# Mutating a nanobody against an SCP2 domain-containing protein

The target was an SCP2 domain-containing protein from Gammaproteobacteria, possibly represented here by a single domain. The site combined a loop with neighbouring helical surfaces.

Target sequence: MKVRQIAAIVALLSAPYYAQACLADGGVDGAIFASPAGTFEVAVAFHQAQKQGEISRSNQANWLTVQFLLMQKLQAGYSNQVFDVTLFDMAGQHFYRLIGDGKQVRLLPHEIPNKDYAEVVVTDVDVLTAMVRGKLSFSQAQTLGVVFNAEVSTPFEHLMQKSFS

Starting nanobody sequence: QVQLQESGGGLVQAGGSLRLSCAASGSDEIIDEIGWYRQAPGKQREFVAISYNGKPYSAGSVKGRFTISRDNAKNTVYLQMNSLEPEDTAVYYCNVYDRNNNYWGQGTQVTVSA

Here is the predicted structure of the unmutated complex.
Amino acid sequence: MKVRQIAAIVALLSAPYYAQACLADGGVDGAIFASPAGTFEVAVAFHQAQKQGEISRSNQANWLTVQFLLMQKLQAGYSNQVFDVTLFDMAGQHFYRLIGDGKQVRLLPHEIPNKDYAEVVVTDVDVLTAMVRGKLSFSQAQTLGVVFNAEVSTPFEHLMQKSFS
Amino acid sequence: QVQLQESGGGLVQAGGSLRLSCAASGSDEIIDEIGWYRQAPGKQREFVAISYNGKPYSAGSVKGRFTISRDNAKNTVYLQMNSLEPEDTAVYYCNVYDRNNNYWGQGTQVTVSA
């Protein structure tokens, strides 16, 4: 049994609080939604990149396909990197954990942030879309400012740069 | 704009087979990314299979039982579903990603009886 998968599934499967769990990603119920540091910067950078034709906003984002393709690319590039990174998707307003345990890389969708998290990587589903489809490298995304705080984990940053070159 | 038409759903007994079709129209070019997704009542939509850059991929839960294939001349993708189980009961949706847009079909019902 995968303990971390169970924790993520339990958070998602707590149906009476699903909307509250999404709100609790950044705030108190019903009033304040606090986003991770860097969310405003990524939003501005995305808008500028979009105006310049570097990135497009999807009309109906398909996170399921993006998640699958992302994991296919990362598994192919993965060797033995160890990391536990929290990702925030700006457009979807959801947290995810991306974990390299030395044997495989895994993504836990819809993860509620832990108070012990030191760092959050901020990006956007359409940035990831562009990367998995070969239209944008990870280094280009960093230069455009549409990925924030990836350097908090050197193994993670290097795997992303290798996988999306 | 791309238009999608799913077909081939229906009622089948456990252990049986069905073949779903997703025909894409409104583009003269070959669409490189066509996939299948499903949603059972009261559950989240989940990935089933995709044809991506000419290669087939499938979810672990259906690997070995479901096979995706395509007819490039018709921009049509097929999902061959074998060894069906009651847990495969769902509405099956086709999705196409084309030039930064996602297009979804209306869905086709698959019901697997014990």
């Amino acid at each position: 049994m995968k303990v971390r998968q169970i924790a993520a599934i339990v958070a998602l499967l707590s149906a009476p609080y699903y909307a509250q769990a999404c709100l609790a990603d950044g705030g108190v119920d019903g009033a304040i939604f606090a986003s991770p540091a860097g969310t405003f910067e990524v939003a501005v950078a995305f808008h500028q990149a979009q105006k310049q034709g570097e990135i497009s906003r999807s009309n109906q984002a398909n996170w399921l396909t993006v998640q699958f393709l992302l994991m296919q690319k990362l598994q192919a590039g993965y060797s033995n990197q160890v990391f536990d990174v929290t990702l925030f998707d700006m457009a979807g307003q959801h947290f995810y954990r991306l974990i390299g345990d030395g044997k495989q890389v895994r993504l836990l969708p819809h993860e509620i942030p832990n108070k012990d998290y030191a760092e959050v990587v901020v990006t956007d589903v359409d940035v990831l879309t562009a990367m998995v489809r070969g239209k944008l490298s990870f280094s280009q995304a960093q230069t455009l400012g549409v990925v924030f705080n990836a350097e908090v984990s050197t193994p993670f940053e290097h795997l992303m740069q290798k996988s999306f070159s | 704009q791309v238009q999608l038409q799913e077909s081939g759903g229906g009622l089948v007994q456990a252990g049986g087979s069905l073949r779903l079709s997703c025909a894409a129209s409104g583009s003269d070019e070959i669409i490189d990314e066509i996939g299948w997704y499903r949603q059972a009542p009261g559950k989240q939509r989940e990935f089933v299979a995709i044809s991506y850059n000419g290669k087939p991929y499938s979810a672990g839960s259906v690997k070995g039982r479901f096979t995706i294939s395509r007819d490039n001349a018709k921009n049509t993708v097929y999902l061959q579903m074998n060894s069906l189980e009651p847990e495969d009961t769902a509405v099956y949706y086709c999705n196409v990603y084309d030039r930064n847009n996602n297009y979804w079909g209306q869905g086709t019902q698959v019901t697997v009886s014990a």

Numbering runs sequentially along each chain, without antibody conventions. All structures and binding effects were model predictions, so experiments might show something different.

The target's loop spanned Ser56 to Asn62, with helical residues from Leu64 to Gln72 and from Asp126 to Arg133 completing most of the site. Each variant was built from and compared with the reference, the best design so far, initially the starting nanobody.

## CDR2 and the helix around target Phe68

If threonine were put in place of binder Tyr57, binding would probably be compromised. The tyrosine had rested against target Phe68 and Gln72, and the variant could not be placed reliably. Short, branched threonine probably lacked the reach and flat surface of the ring.

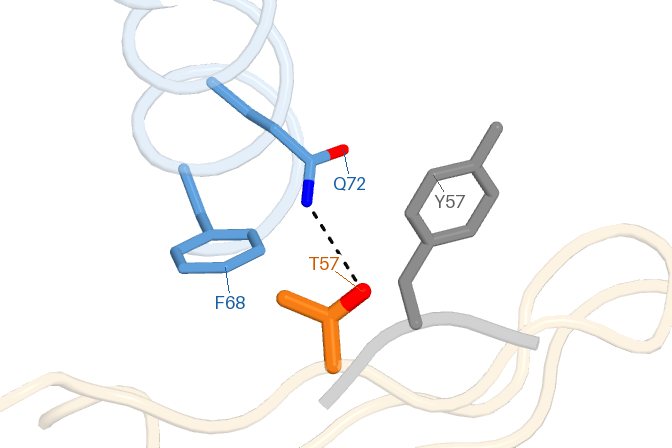
Threonine in place of binder Tyr57 near target Phe68 and Gln72, with the old side chain gray, the new one orange and target residues blue. The close-ups each come from a single predicted structure, whose polar contacts are dashed; some don't hold up in repeat predictions, and the text doesn't count them.

With leucine in place of binder Ile50, in CDR2, the reference was predicted to be outperformed. Isoleucine had only grazed target Thr65 and Phe68, whereas leucine settled against Thr65 and Leu69. Leucine is the same size but branches farther from the backbone, which apparently suited this surface. The variant became the reference.

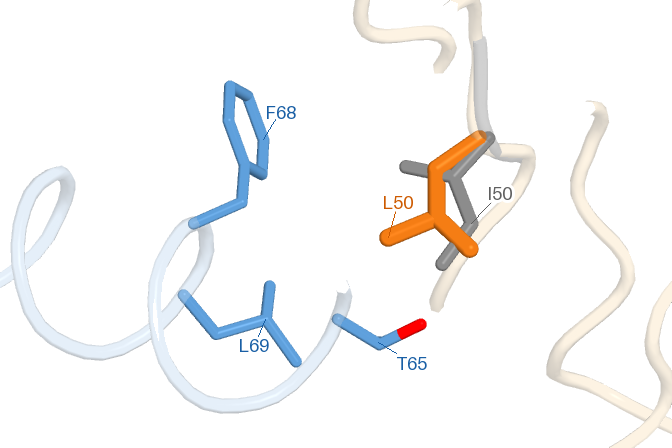
Leucine in place of binder Ile50, with target Thr65, Phe68 and Leu69.

## CDR3 and CDR2, from the target loop to Arg133

Predicted binding with histidine in place of binder Asn101 and valine in place of Asn102, both in CDR3, trailed the reference badly. Asn101 had brushed target Asn59, and Asn102 had hydrogen-bonded to the backbone of target Gln60. No dependable arrangement emerged. Valine's side chain cannot make that bond, though either mutation could have been responsible.

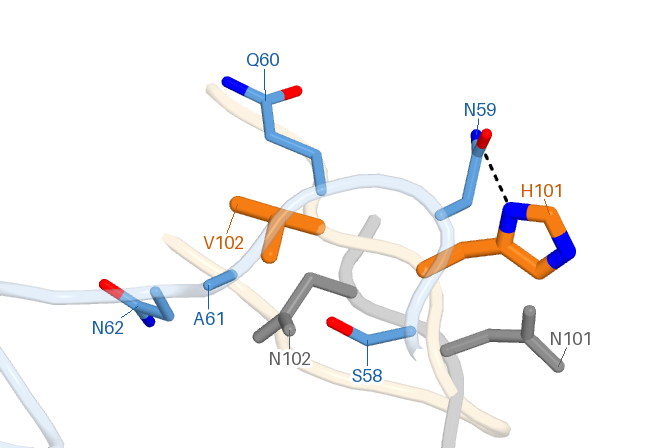
Histidine and valine in place of binder Asn101 and Asn102, beside target Ser58 to Asn62.

If histidine were put in place of binder Tyr52 and tyrosine in place of Asn95, binding would probably suffer severely. Tyr52, in CDR2, had leaned on target Leu69, while Asn95, in CDR3, had hydrogen-bonded to target Asn62. The variant's position was uncertain. Histidine may have offered too little nonpolar surface, or tyrosine may have crowded a small polar contact.

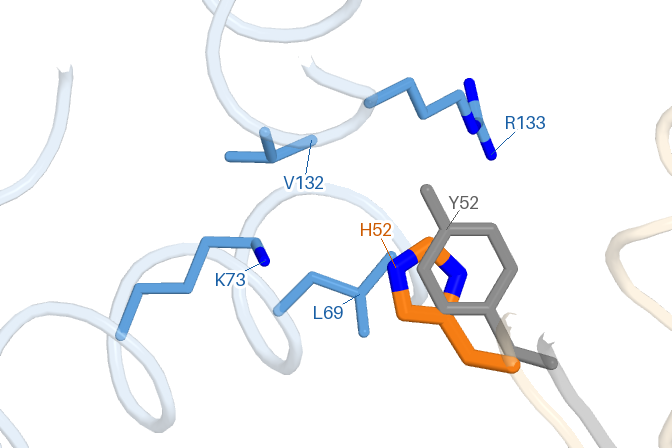
Histidine in place of binder Tyr52, with target Leu69, Lys73, Val132 and Arg133.

Against valine in place of binder Ser58 and glutamate in place of Tyr97, the reference was predicted to remain much the better binder. Valine, like serine, scarcely reached target Phe68. Glutamate kept the tyrosine's contact with target Arg133 and added a salt bridge, so the contacts did not explain the decline. Possibly the new charge was poor compensation for a lost ring, since binder Glu33 had paired with that arginine from the start.

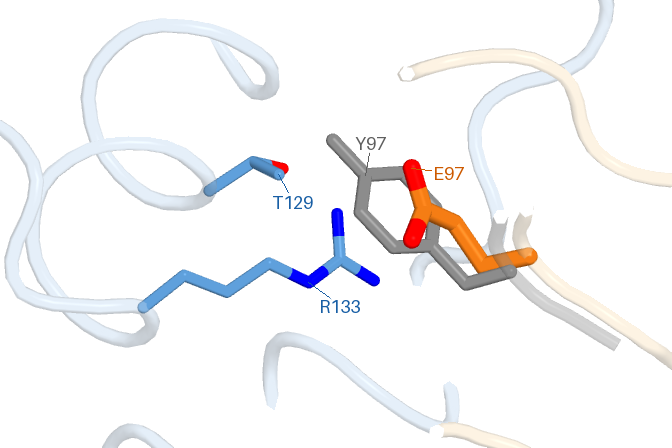
Glutamate in place of binder Tyr97, with target Thr129 and Arg133.

Modelled binding with valine in place of binder Tyr97 and serine in place of Asn100 fell far behind the reference. Tyr97 had lain against target Arg133. Asn100 had touched and hydrogen-bonded to target Ser56, with a backbone-to-backbone bond to Asn59. Both replacements were smaller and may have left gaps, but no trustworthy complex was obtained.

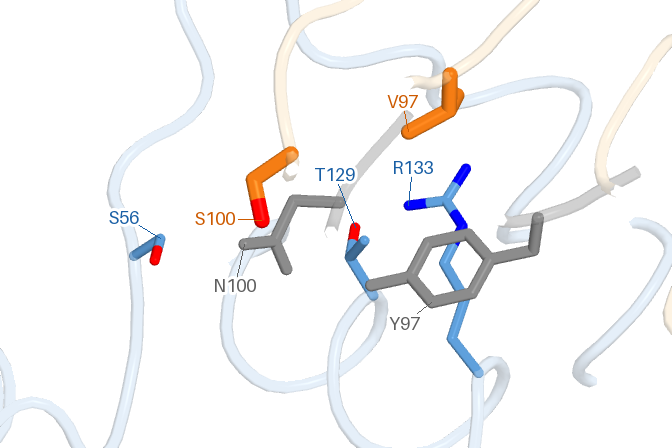
Valine and serine in place of binder Tyr97 and Asn100, with target Ser56, Thr129 and Arg133.

If phenylalanine were put in place of binder Tyr97 and tryptophan in place of Asn100, binding would probably improve. Phenylalanine retained target Arg133 and also met Thr129. Tryptophan gave up the hydrogen bond to target Ser56 but kept the backbone bond to Asn59, and spread across Ser56, Ser58, Asp126, Thr129 and Ala130. Its broad ring system linked loop and helix, a plausible source of the gain, although the mutations were not separated. Both entered the reference.

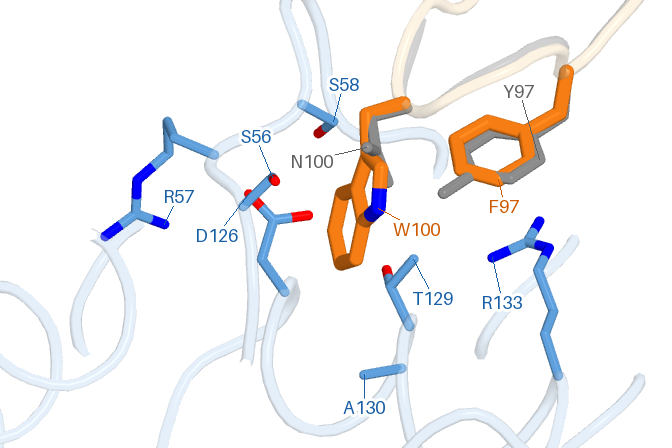
Phenylalanine and tryptophan in place of binder Tyr97 and Asn100, with target Ser56 to Ser58, Asp126, Thr129, Ala130 and Arg133.

With glutamate in place of binder Tyr52 and tryptophan in place of Phe97, the reference was expected to stay far ahead. The original rings had covered target Leu69, and Thr129 and Arg133, respectively. The variant found no convincing placement. A charge beside leucine or excess bulk at position 97 could each have accounted for this.

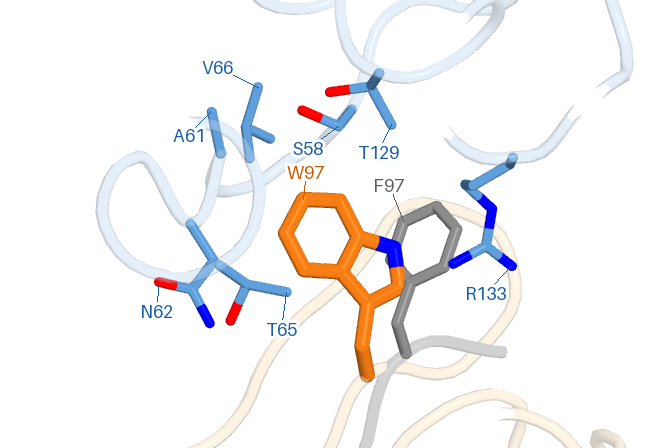
Tryptophan in place of binder Phe97, with surrounding target residues including Asn62, Thr65, Thr129 and Arg133.

Predicted binding with arginine in place of binder Tyr52 and aspartate in place of Asn102 lagged far behind the reference. Arginine still touched target Leu69 and hydrogen-bonded to the backbone of Val132. Aspartate lay against target Gln60 and Asn62, trading asparagine's hydrogen bonds with Asn59 and Gln60 for one to the Asn62 backbone.

Elsewhere, binder Tyr57 and Asn95 gained packing against target Gln72 and Asn62, respectively. However, binder Trp100 lost target Ser58, Asp126 and its backbone bond to Asn59, suggesting that CDR3 had shifted at a cost the new contacts could not repay.

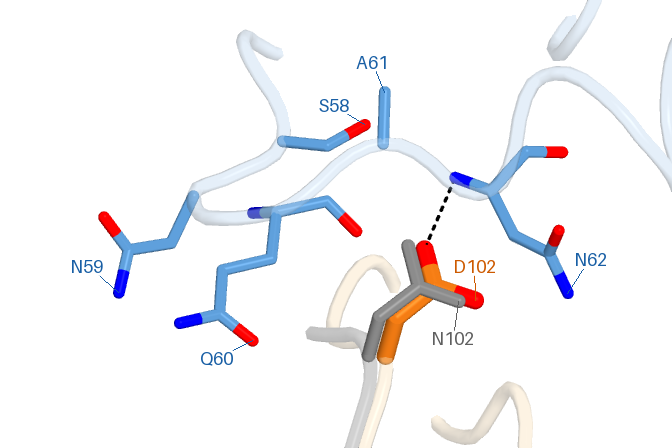
Aspartate in place of binder Asn102, beside target Ser58 to Asn62.

## The surface around target Phe68 and Leu69

If phenylalanine were put in place of binder Tyr57, binding would probably weaken. In this reference the tyrosine touched target Phe68, and phenylalanine touched both Phe68 and Gln72. The contacts therefore left the result unexplained, with no hydrogen bond to show what the hydroxyl had contributed.

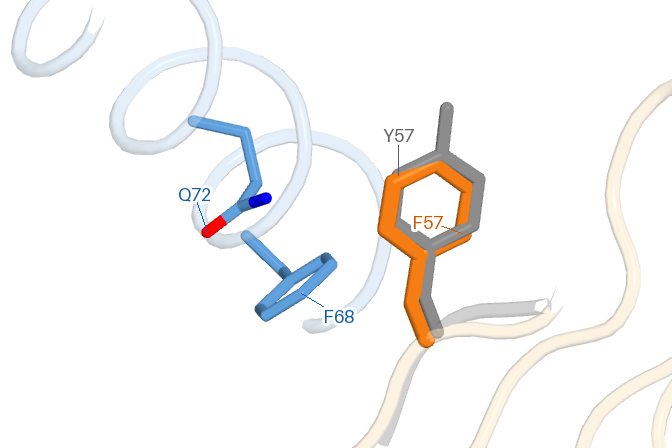
Phenylalanine in place of binder Tyr57, with target Phe68 and Gln72.

Against isoleucine in place of binder Tyr57, the reference was predicted to be the far stronger binder. The variant could not be positioned with confidence. Isoleucine, like threonine, branches near the backbone and probably could not reproduce the ring's contact with target Phe68.

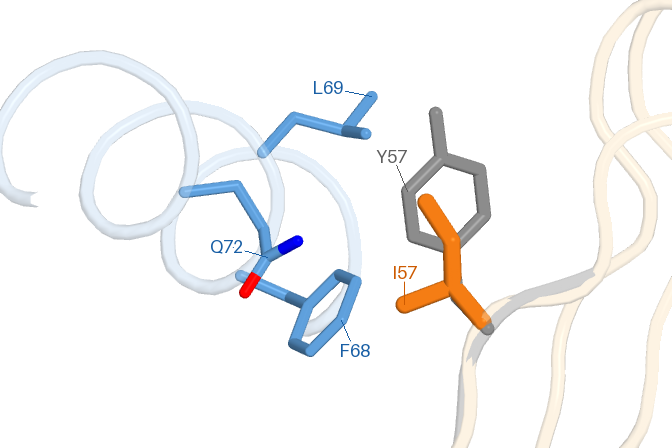
Isoleucine in place of binder Tyr57, laid onto the earlier design's pose, with target Phe68, Leu69 and Gln72.

Computed binding with lysine in place of binder Ser58 and serine in place of Asn102 fell well short of the reference, by a large margin. Ser58 had only skimmed target Phe68, whereas Asn102 had touched Gln60 and hydrogen-bonded to Asn59 and Gln60. The complex was poorly defined. Serine may have been too short to reach the loop, though lysine's effect could not be separated.

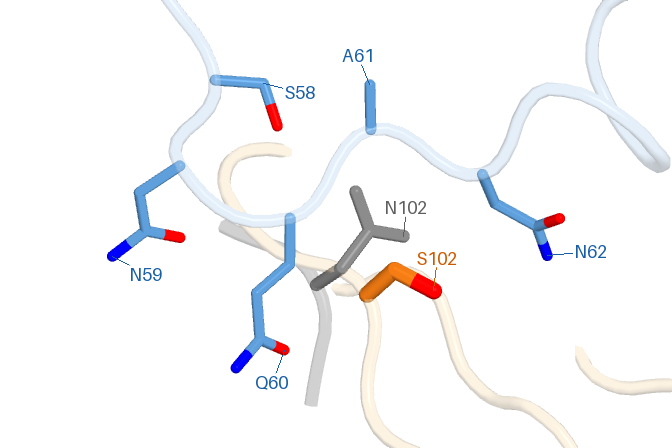
Serine in place of binder Asn102, beside target Ser58 to Asn62.

If phenylalanine were put in place of binder Leu50, binding would probably be badly compromised. Leucine had fitted against target Thr65 and Leu69, and no reliable fit emerged for the ring. Together with the isoleucine result, this suggested that shape mattered as well as hydrophobicity.

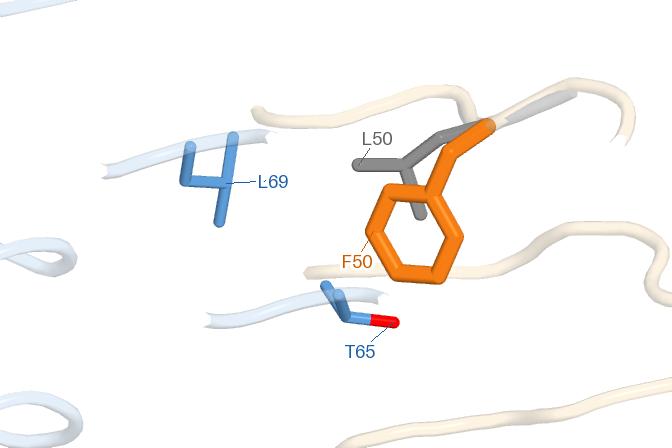
Phenylalanine in place of binder Leu50, laid onto the earlier design's pose, with target Thr65 and Leu69.

With phenylalanine in place of binder Tyr52, the reference was predicted to be overtaken. The ring stayed against target Leu69 and now reached Arg133, while binder Tyr57 regained target Gln72. Removing the hydroxyl may have let the ring sit closer between these side chains. This variant became the reference.

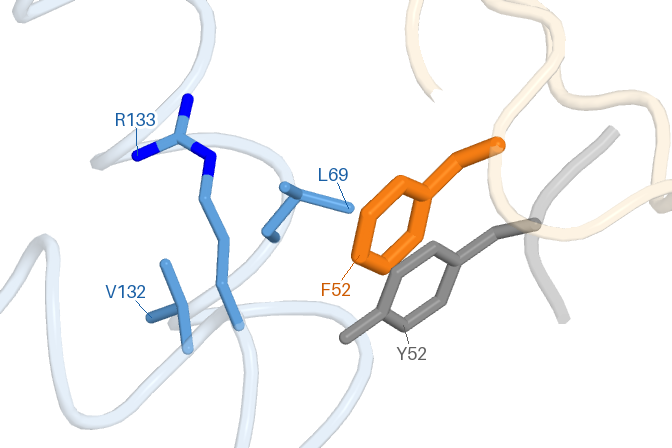
Phenylalanine in place of binder Tyr52, with target Leu69, Val132 and Arg133.

## CDR3 along the target loop

Predicted binding with leucine in place of binder Asn102 trailed the reference heavily. Asparagine had bonded through its backbone to target Asn59 and had also hydrogen-bonded to the Gln60 backbone. The variant had no credible placement. Leucine is similar in size but nonpolar, so this single mutation pointed to the importance of the amide.

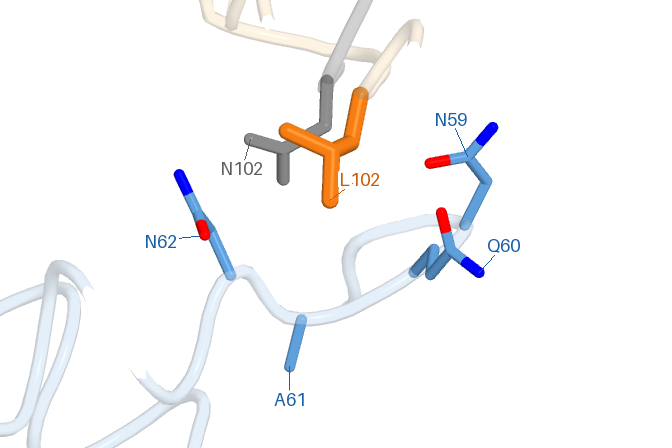
Leucine in place of binder Asn102, beside target Asn59 to Asn62.

If glutamine were put in place of binder Asn95, binding would probably decline. Both residues hydrogen-bonded to target Asn62, so the contacts gave no explanation. The longer, more flexible side chain may have paid more to hold the same bond.

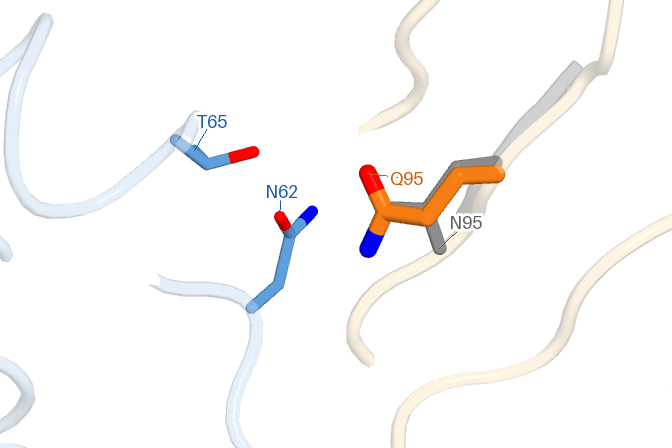
Glutamine in place of binder Asn95, with target Asn62 and Thr65.

Against serine in place of binder Trp100, the reference was expected to remain the better binder. The backbone bond to target Asn59 survived, but packing against Ser56, Ser58, Asp126, Thr129 and Ala130 vanished. This supported a contribution from the tryptophan side chain itself.

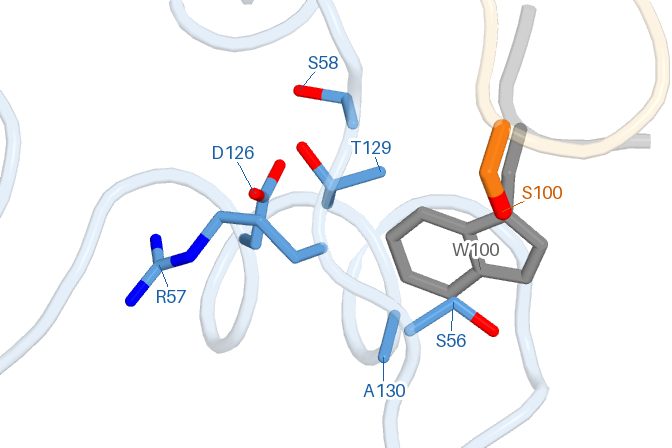
Serine in place of binder Trp100, with target Ser56 to Ser58, Asp126, Thr129 and Ala130.

Modelled binding with tyrosine in place of binder Phe97 and aspartate in place of Asn102 was far poorer than that of the reference. Tyrosine kept target Arg133 but lost Thr129. Aspartate touched target Asn62 but lacked the bonds to Asn59 and Gln60, and binder Trp100 lost target Asp126. Unlike asparagine, aspartate's side chain cannot donate a hydrogen bond, which may again have unsettled CDR3, although tyrosine could have shared the blame.

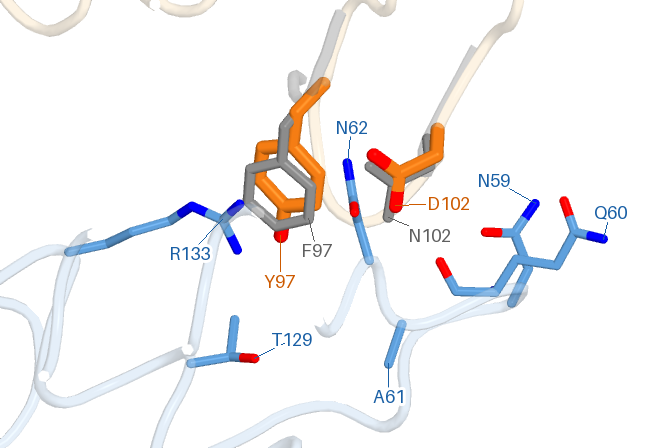
Tyrosine and aspartate in place of binder Phe97 and Asn102, with target Asn59 to Asn62, Thr129 and Arg133.

## The whole interface

The best design carried Leu50, Phe52, Phe97 and Trp100. It was predicted to bind far better than the starting nanobody, with moderate confidence in the modelled interface.

Final nanobody sequence: QVQLQESGGGLVQAGGSLRLSCAASGSDEIIDEIGWYRQAPGKQREFVALSFNGKPYSAGSVKGRFTISRDNAKNTVYLQMNSLEPEDTAVYYCNVFDRWNNYWGQGTQVTVSA

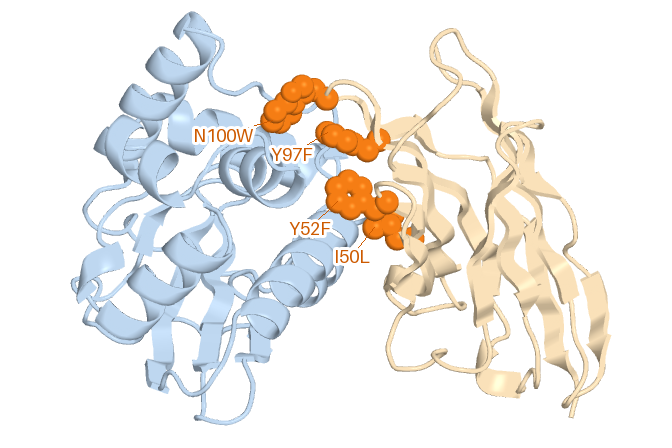
The final complex, with the target pale blue, the binder pale orange and side chains that differ from the start as orange spheres.

The predictions favored well-fitted nonpolar side chains over the target's helices: binder Leu50 against Thr65 and Leu69, Phe52 against Leu69 and Arg133, and Phe97 against Thr129 and Arg133. They preferred tyrosine at binder position 57, beside target Phe68 and Gln72, and tryptophan at 100, spanning loop and helix.

Along the target loop, they favored short amides, with binder Asn95 bonding to Asn62 and Asn102 to Asn59 and Gln60. Binder Glu33, paired with target Arg133, and framework residues Tyr37, Arg45, Phe47 and Trp104 also carried the modelled interface but were never varied.

The predictions argued against a ring at binder position 50, shrinking 57 or 100, lengthening 95 and replacing Asn102. Charged residues at 52 or 97 also looked unfavorable, though they were only tested alongside other mutations.